Q: How does an antibody grip a largely helical surface where greasy side chains lie among charged ones? The target is a DUF3303 domain-containing protein from Methanomicrobia.

Target sequence: MTKYLIKWQKNESLMPADPAMMAKLQLSLLEVARANLKSGKMIDWGSYCDASGGYCIVETNESELFDQILKWYPYISFDAKPVLSVDQVIGAIDKAMIESKPK

Starting antibody Fv: VH: QVQLVQSGAEVKKPGSSVKVSCKASGYTFTDYSMHWVRQAPGQGLEWMGEIIPYYGSADYNQRFKGRVTITADESTSTAYMELSSLRSEDTAVYYCARLDRLEYGALDIWGQGTLVTVSS VL: DIVMTQTPLSLSVTPGQPASISCRSSQSVFDFFGVAFLHWYLQKPGQSPQLLIYEVSNRFSGVPDRFSGSGSGTDFTLKISRVEAEDVGVYYCMQRNFFQFTFGQGTKLEIK

Predicted complex (target, then binder):
Amino acid sequence: MTKYLIKWQKNESLMPADPAMMAKLQLSLLEVARANLKSGKMIDWGSYCDASGGYCIVETNESELFDQILKWYPYISFDAKPVLSVDQVIGAIDKAMIESKPK
Amino acid sequence: QVQLVQSGAEVKKPGSSVKVSCKASGYTFTDYSMHWVRQAPGQGLEWMGEIIPYYGSADYNQRFKGRVTITADESTSTAYMELSSLRSEDTAVYYCARLDRLEYGALDIWGQGTLVTVSS
Amino acid sequence: DIVMTQTPLSLSVTPGQPASISCRSSQSVFDFFGVAFLHWYLQKPGQSPQLLIYEVSNRFSGVPDRFSGSGSGTDFTLKISRVEAEDVGVYYCMQRNFFQFTFGQGTKLEIK
Repeated sequence: MTKYLIKWQKNESLMPADPAMMAKLQLSLLEVARANLKSGKMIDWGSYCDASGGYCIVETNESELFDQILKWYPYISFDAKPVLSVDQVIGAIDKAMIESKPK
Repeated sequence: QVQLVQSGAEVKKPGSSVKVSCKASGYTFTDYSMHWVRQAPGQGLEWMGEIIPYYGSADYNQRFKGRVTITADESTSTAYMELSSLRSEDTAVYYCARLDRLEYGALDIWGQGTLVTVSS
Repeated sequence: DIVMTQTPLSLSVTPGQPASISCRSSQSVFDFFGVAFLHWYLQKPGQSPQLLIYEVSNRFSGVPDRFSGSGSGTDFTLKISRVEAEDVGVYYCMQRNFFQFTFGQGTKLEIK
């Protein structure tokens, strides 16, 4: 399992022109986010205040993440980056320091 | 107390139309979409369509395309389902049900049902 | 279109014995990050349907813990650990997504 920082953005050129259909789509996306937060599969979710997009933080594997991204393609675009915890970064620095020291 | 109270039973002739009402109370009507589900005698449940009262916009099961109209009146917290060109196969109990997107993702509150009988 | 297929369509159970009802979807009903809007309803004789299990495995308020739901992929199961007389009725699975709300055919539960 890997922690990912994901930035999501609606592909506005593919969104319904009808305001009611747009609202239905937006509510469906929010519903999915709420359910994932409730289940713990999503650690955090946020929308930018200007409604241009948002972020979420998830812990999953790369193939499972790709399968999930494909469910929303092309209506929602995603920028997904794997991230390290603070402890993982500390461990990597400690290892680098040990390997560079005289014996 | 959250309730959905529907209008009473109706007997109709083939080719006519019926309009069933569903009055909501105990919650903010515009915060939830309203759905219509029917059940023919001895049969299962069939989704007919929904309305988002805030926008007044409806979406329908393709099987009823052109025959069903779902509306809402925010001032009375009442949703309506009108089914036209009635056939004997439309004899059923018609339910309204509220969709809770916030907690359950499901139809959590149902009306008592309205029997519509279509007889020639 | 997603088709929900329930088995069995009828079930007769001795009080105190377990019961199990299957629901199979024609396509995966899981949404983004593996959430499924797959629910179970009970319609007791002469009553409106009532929500029993939501989102595969969560019991609705007031539902006894003898009811449990599970599932993965296209296969979902409702289990009753000890059937009681009040459990009589028809059980429906239901899926919803952006486009569709689809019920299974129903499973009638009776007491022997």

A: It has to cover the greasy parts without burying charges unpartnered. Every structure and binding outcome here is computed, not measured. Binder residues carry HC or LC for heavy or light chain, numbered sequentially along each; unprefixed residues are the target's.

Q: The starting baseline has no reliable pose to show contacts. Would LC Phe33Tyr with LC Arg96His be a step backward?

A: Yes, predicted binding worsens. The variant cannot be placed reliably either, so contacts offer no explanation.

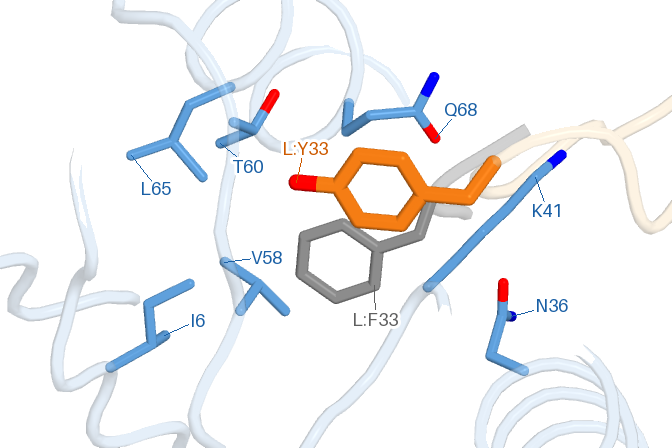
LC Phe33Tyr near Asn36, Val58 and Gln68, with the old side chain gray, the new orange and target residues blue. Each close-up shows one of several predicted models, with close polar atoms joined by dashes; the text goes by what most predictions agree on, which may be fewer bonds.

Q: Is it true that HC Tyr104Pro, LC Phe30Met and LC Arg96Gly would leave binding unaffected?

A: No, modelled binding drops. The pose stays uncertain, as does the cause.

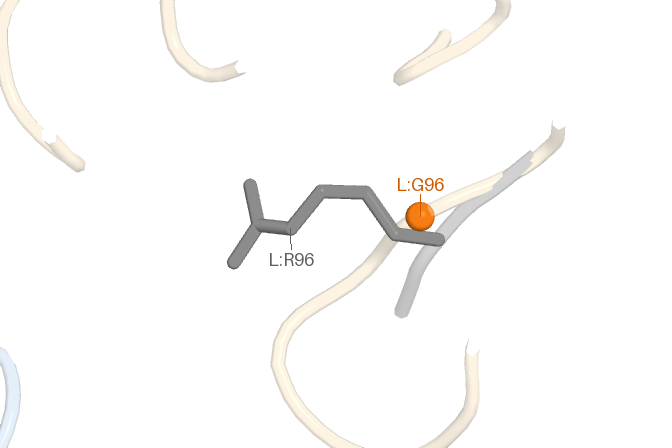
LC Arg96Gly, with the old binder laid onto the new pose and no target residue near enough to draw.

Q: Is a variant with HC Arg101His, LC Asp31Glu and LC Asn58Asp likely to gain or lose affinity?

A: A gain is predicted, making this the baseline. A credible pose appears: HC His101 in CDR-H3 rests against Leu27 and Glu31, with a backbone hydrogen bond to Arg34. LC Glu31 has one to Lys71, while LC Asp58 finds no lasting partner. Removing an arginine near Arg34 may ease repulsion, but the edits share the credit.

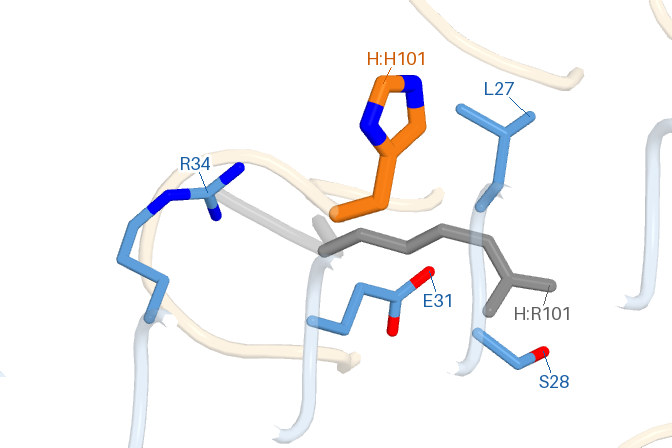
HC Arg101His beside Leu27, Glu31 and Arg34.

Q: HC Leu102 has a backbone hydrogen bond to Arg34. In CDR-L3, LC Phe98 touches Leu25, Ser28 and Trp72, and LC Phe99 touches Met21. What would you expect from HC Leu102Phe, LC Phe98Met and LC Phe99Leu?

A: Expect roughly unchanged binding, so the baseline stays. The backbone bond survives and LC Met98 adds Leu29, but LC Leu99 only grazes Lys24, and LC Tyr54 loses a hydrogen bond to Lys38. Gains and losses may cancel.

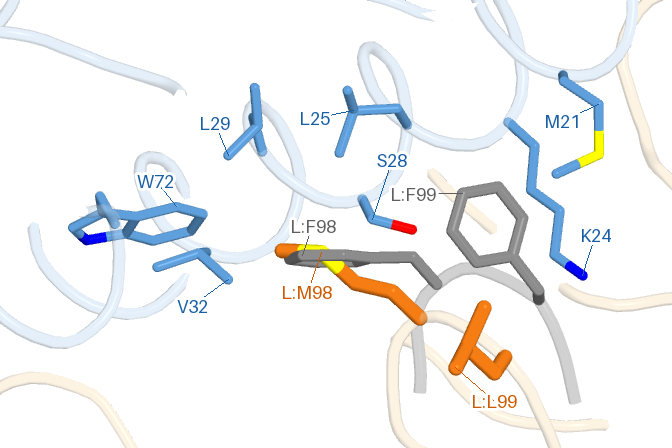
LC Phe98Met and LC Phe99Leu among Met21, Lys24, Leu25 and Trp72.

Q: HC Leu99 just brushes Glu31, as LC Glu55 does Ala35. Would HC Leu99Asp with LC Glu55Arg hurt?

A: Yes, it's predicted to hurt, and the pose becomes unreliable. An acid near Glu31 and an arginine near the target's basic residues could both be repelled.

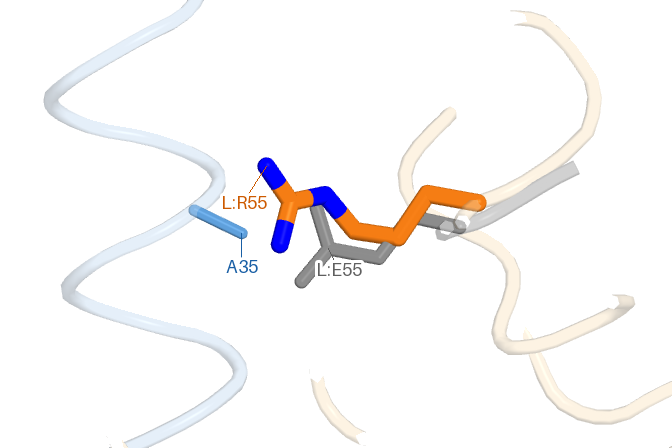
LC Glu55Arg beside Ala35.

Q: HC Ser57 in CDR-H2 touches Ala20, and LC Arg96 forms a salt bridge with Glu31. Would HC Ser57Val with LC Arg96Lys be a step backward?

A: No, a predicted step forward, and both are kept. Lysine preserves the bridge, while valine covers Pro19 as well as Ala20, plausibly a better match for that nonpolar patch. Nearby, HC Ile52 shifts from Ala23 to Leu27, and HC Tyr55 gains a hydrogen bond to Gln26.

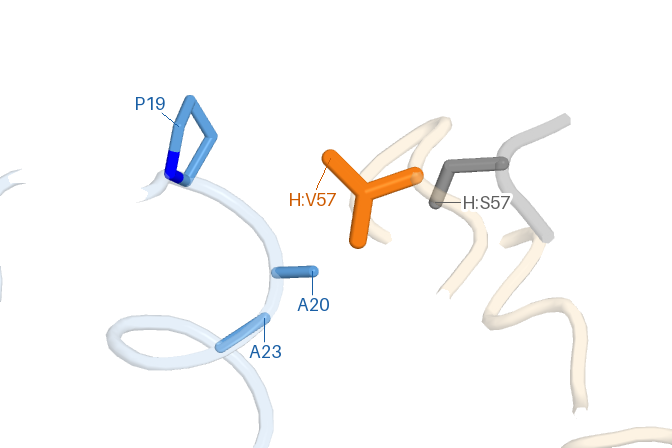
HC Ser57Val beside Pro19, Ala20 and Ala23.

Q: HC Gly105 has no stable contact. LC Phe32 lies against Val32, Gln68 and Trp72, with a backbone bond to Asn36. Would HC Gly105Ala and LC Phe32Asn, plus LC Phe98Met by Leu25, Ser28 and Trp72, leave binding unaffected?

A: No, computed binding rises, and all three join the baseline. The new methyl of HC Ala105 meets Glu31. LC Asn32 gives up Trp72 but hydrogen-bonds to Asn36 and Gln68, and LC Met98 keeps the ring's partners. The methyl may fill a gap, though this step doesn't isolate it.

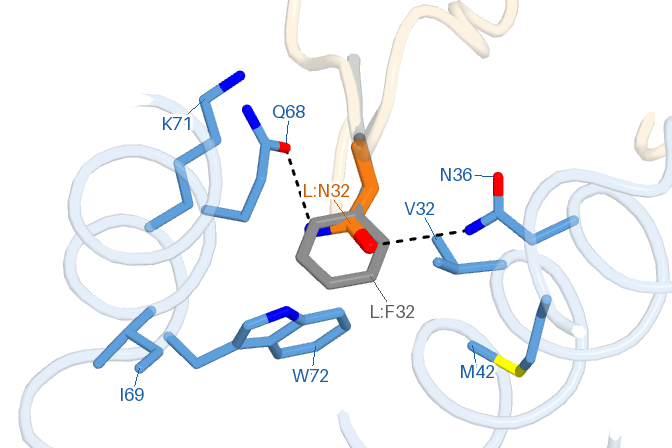
LC Phe32Asn among Val32, Asn36, Gln68 and Trp72.

Q: HC Asp59 touches Ala20 and bridges to Lys24, but sits near the like-charged Asp18. LC Phe99 now covers Met21, Leu25 and Tyr75, with a backbone bond to Lys24. Assess HC Asp59Tyr with LC Phe99Leu: gain or loss?

A: A loss of affinity is predicted. Tyrosine lies against Ala20, Met21 and Lys24 without the salt bridge, and leucine retains only Met21. Either could be responsible.

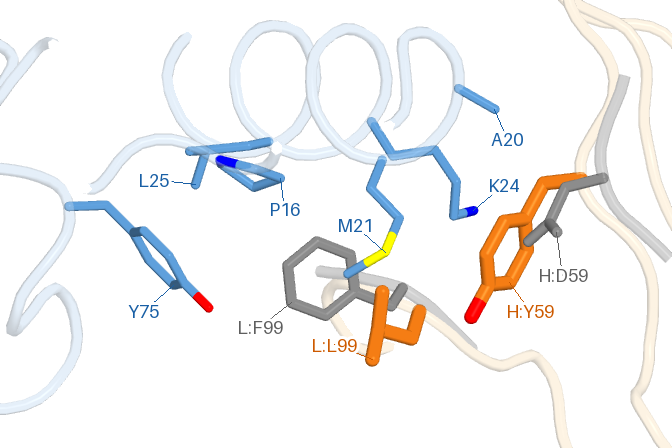
HC Asp59Tyr and LC Phe99Leu near Ala20, Met21, Lys24 and Tyr75.

Q: What would you expect from HC Asp59Tyr paired instead with HC Ser33Thr, where serine has no regular partner?

A: Expect weaker binding. Threonine skims Leu27, LC Phe30 leaves Trp72, and Lys24 loses both that salt bridge and its backbone bond with LC Phe99. Extra packing seems a poor trade for the charge pair.

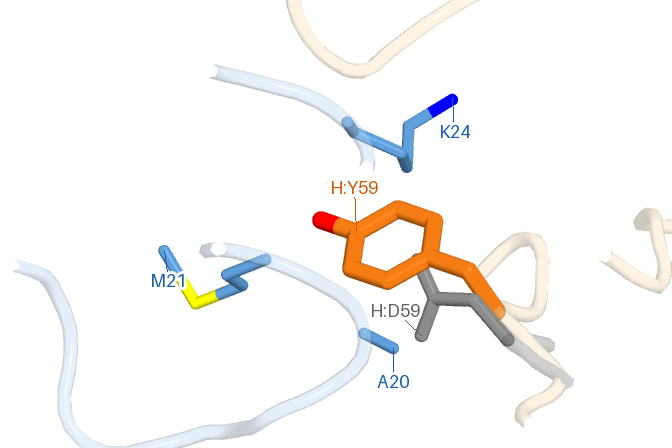
HC Asp59Tyr beside Ala20, Met21 and Lys24.

Q: LC Phe37 in CDR-L1 covers Glu31, Val32 and Ala35. Would LC Phe37Ser hurt, together with HC Val57Ile by Pro19 and LC Phe99Trp by Met21?

A: Yes, it's predicted to hurt badly. Isoleucine keeps valine's contacts, but serine loses hold of the target, tryptophan loses Leu25, and the LC Glu55 bridge to Lys38 breaks. Stripping a broad ring off the helix probably contributes.

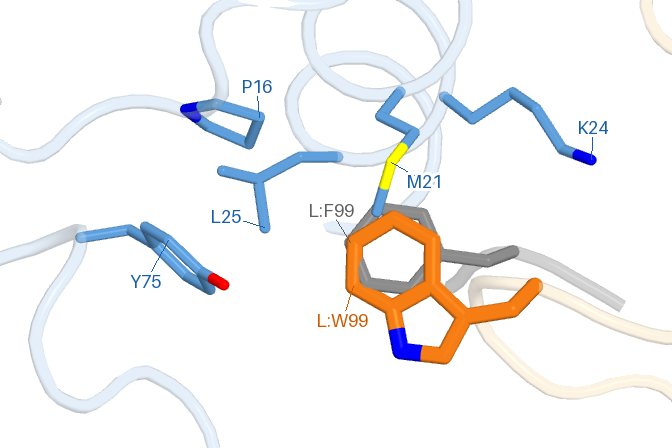
LC Phe99Trp among Met21, Lys24, Leu25 and Tyr75.

Q: Would HC Ser33Thr with LC Phe99Leu, leaving HC Asp59 in place, be a step backward?

A: Yes, modelled binding worsens. Threonine again hardly reaches Leu27, and leucine holds only Met21, suggesting that the ring's reach to Leu25 and Tyr75 matters.

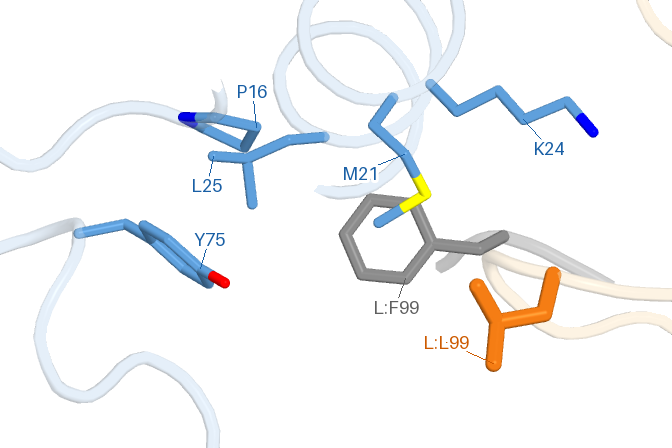
LC Phe99Leu beside Met21, Leu25 and Tyr75.

Q: LC Ala36 makes no persistent contact. Is it true that LC Ala36Ser with LC Phe99Leu would leave binding unaffected?

A: No, predicted binding drops. Serine adds no contact, and leucine keeps the Lys24 backbone bond yet still misses Leu25 and Tyr75. Leucine may have been tolerated earlier because phenylalanine then touched only Met21.

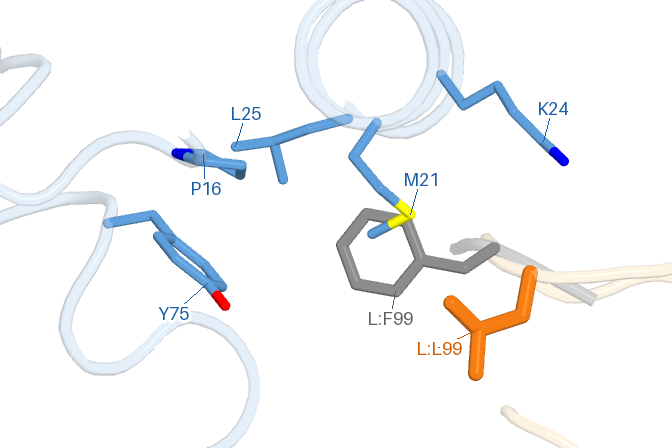
LC Phe99Leu near Met21, Lys24 and Leu25.

Q: LC Phe33 spans Asn36, Lys41, Val58, Thr60, Glu64 and Gln68, while LC Met98 touches Leu25, Ser28 and Trp72. Would LC Phe33Val with LC Met98Gln gain or lose affinity?

A: It's expected to lose affinity. Valine falls short of Val58, Thr60 and Glu64. Glutamine hydrogen-bonds to the Lys71 backbone but leaves Leu25 and Trp72. Lost packing at both sites is the likely cost.

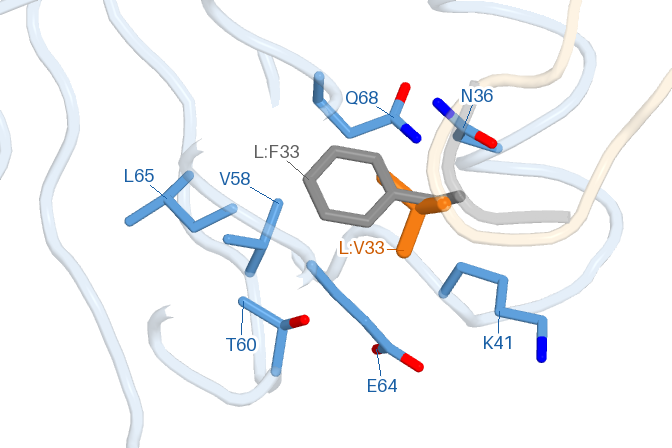
LC Phe33Val among Lys41, Val58, Thr60 and Gln68.

Q: HC Ile52 touches Leu27, HC Tyr55 covers Ala23 and Leu27, and LC Glu31 has its backbone bond to Lys71. What would you expect from HC Ile52Val, HC Tyr55Asn and LC Glu31Arg?

A: Expect much weaker binding. Valine holds Leu27 and adds Ala23, but asparagine merely brushes Ala23, and arginine only grazes Gln68 and Lys71. The missing ring and a positive charge facing Lys71 could both matter.

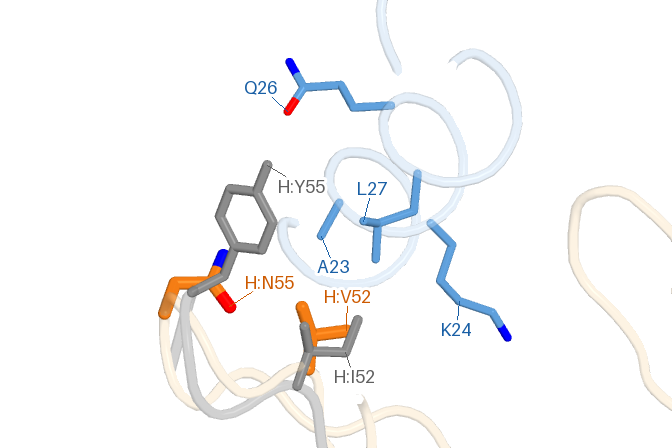
HC Ile52Val and HC Tyr55Asn beside Ala23, Gln26 and Leu27.

Q: HC Glu103 has a backbone bond to Lys38, and HC Ala105 meets Glu31. Would HC Glu103Leu with HC Ala105Gly hurt?

A: Yes, it's predicted to hurt severely, leaving no trustworthy pose. Losing an acid near Lys38 and loosening CDR-H3 with glycine are possible causes, with no contacts to confirm them.

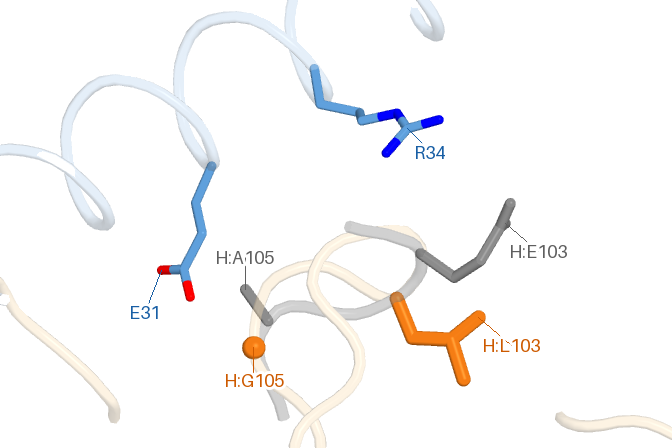
HC Glu103Leu and HC Ala105Gly near Glu31 and Arg34.

Q: LC Asn32 touches Val32 and hydrogen-bonds to Asn36 and Gln68. Would the reversal LC Asn32Phe, with HC Glu103Asp by Lys38, be a step backward?

A: No, a computed step forward, and the new baseline. Aspartate keeps the charge and the Lys38 backbone bond. Phenylalanine again lies against Val32, Gln68 and Trp72, perhaps burying more nonpolar surface. Both directions at LC position 32 occur in improving steps, so the accompanying edits may matter as much.

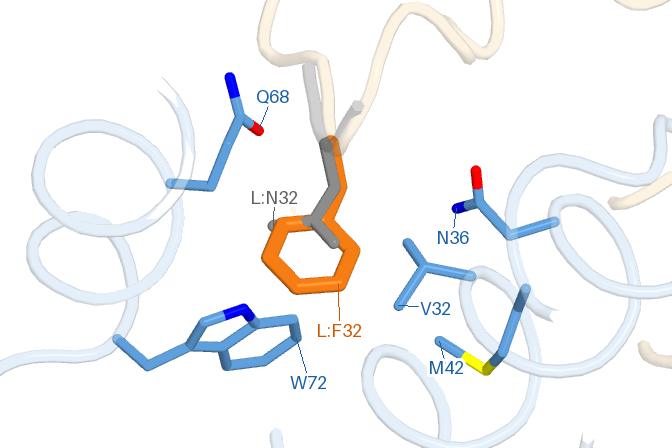
LC Asn32Phe among Val32, Asn36, Gln68 and Trp72.

Q: LC Phe30 leans on Lys71, HC Ser33 now skims Leu27, and LC Ala36 remains unpartnered. Would LC Phe30Asp, HC Ser33Thr and LC Ala36Ser leave binding unaffected?

A: No, predicted binding drops sharply. None of the new residues holds a contact, LC Glu31 loses a salt bridge to Lys71, and LC Met98 leaves Trp72. The ring may support the neighbouring contacts in a way another acid cannot.

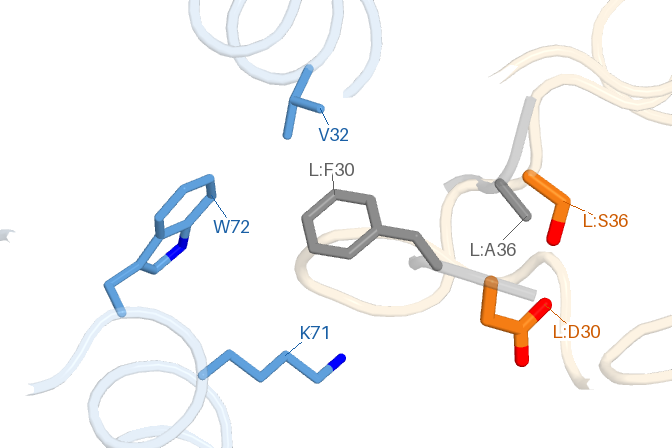
LC Phe30Asp and LC Ala36Ser near Val32, Lys71 and Trp72.

Q: LC Phe33 stretches from Lys41 to Gln68, LC Phe37 covers Glu31, Val32 and Ala35, and LC Glu55 bridges to Lys38. Assess LC Phe33Val, LC Phe37Ile and LC Glu55Asp together.

A: A large loss of affinity is predicted. Valine keeps only Lys41 and Val58, isoleucine makes glancing contact, and aspartate switches to Arg34. LC Glu31 also loses its bonds to Lys71. Smaller branched side chains apparently cannot replace these flat rings.

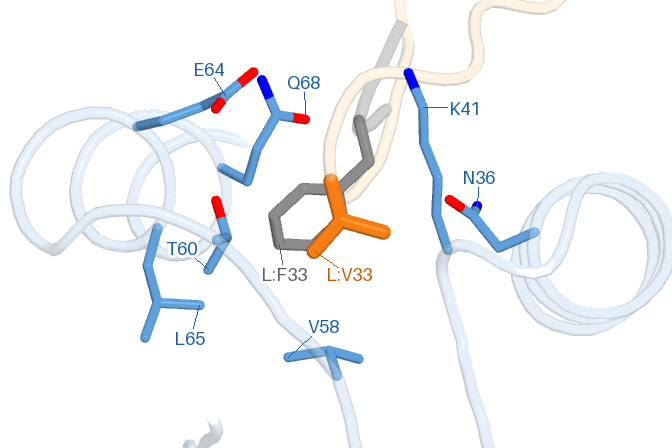
LC Phe33Val near Lys41, Val58, Glu64 and Gln68.

Q: Which design comes out best?

A: The baseline formed by adding HC Glu103Asp and LC Asn32Phe: VH: QVQLVQSGAEVKKPGSSVKVSCKASGYTFTDYSMHWVRQAPGQGLEWMGEIIPYYGVADYNQRFKGRVTITADESTSTAYMELSSLRSEDTAVYYCARLDHLDYAALDIWGQGTLVTVSS VL: DIVMTQTPLSLSVTPGQPASISCRSSQSVFEFFGVAFLHWYLQKPGQSPQLLIYEVSDRFSGVPDRFSGSGSGTDFTLKISRVEAEDVGVYYCMQKNMFQFTFGQGTKLEIK

Relative to the start, it carries HC Ser57Val, HC Arg101His, HC Glu103Asp, HC Gly105Ala, LC Asp31Glu, LC Asn58Asp, LC Arg96Lys and LC Phe98Met. Its predicted binding is far better, with moderate confidence in the interface.

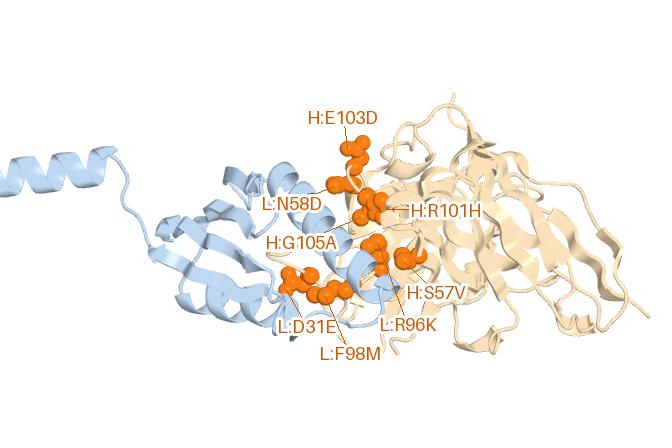
The final complex, target pale blue and binder pale orange, with side chains that differ from the start as orange spheres.

Q: So what does this target want from a binder?

A: The predictions favor broad nonpolar contact flanked by matched charges, though grouped edits leave individual contributions uncertain. That means phenylalanines at LC positions 30, 33, 37 and 99, and perhaps 32, with HC Tyr55 over Ala23 and Leu27. Compact side chains appear to suit the spaces between: HC Val57 on Pro19 and Ala20, and HC His101 and HC Ala105 on Glu31.

They also favor acids facing the target's lysines: HC Glu50 and HC Asp59 at Lys24, LC Glu55 and HC Asp103 at Lys38, and LC Glu31 at Lys71. LC Lys96 answers the target's Glu31. They argue against shrinking the rings at LC positions 30, 33, 37 and 99 or HC position 55, trading a salt bridge for bulk, or turning those acids into arginines.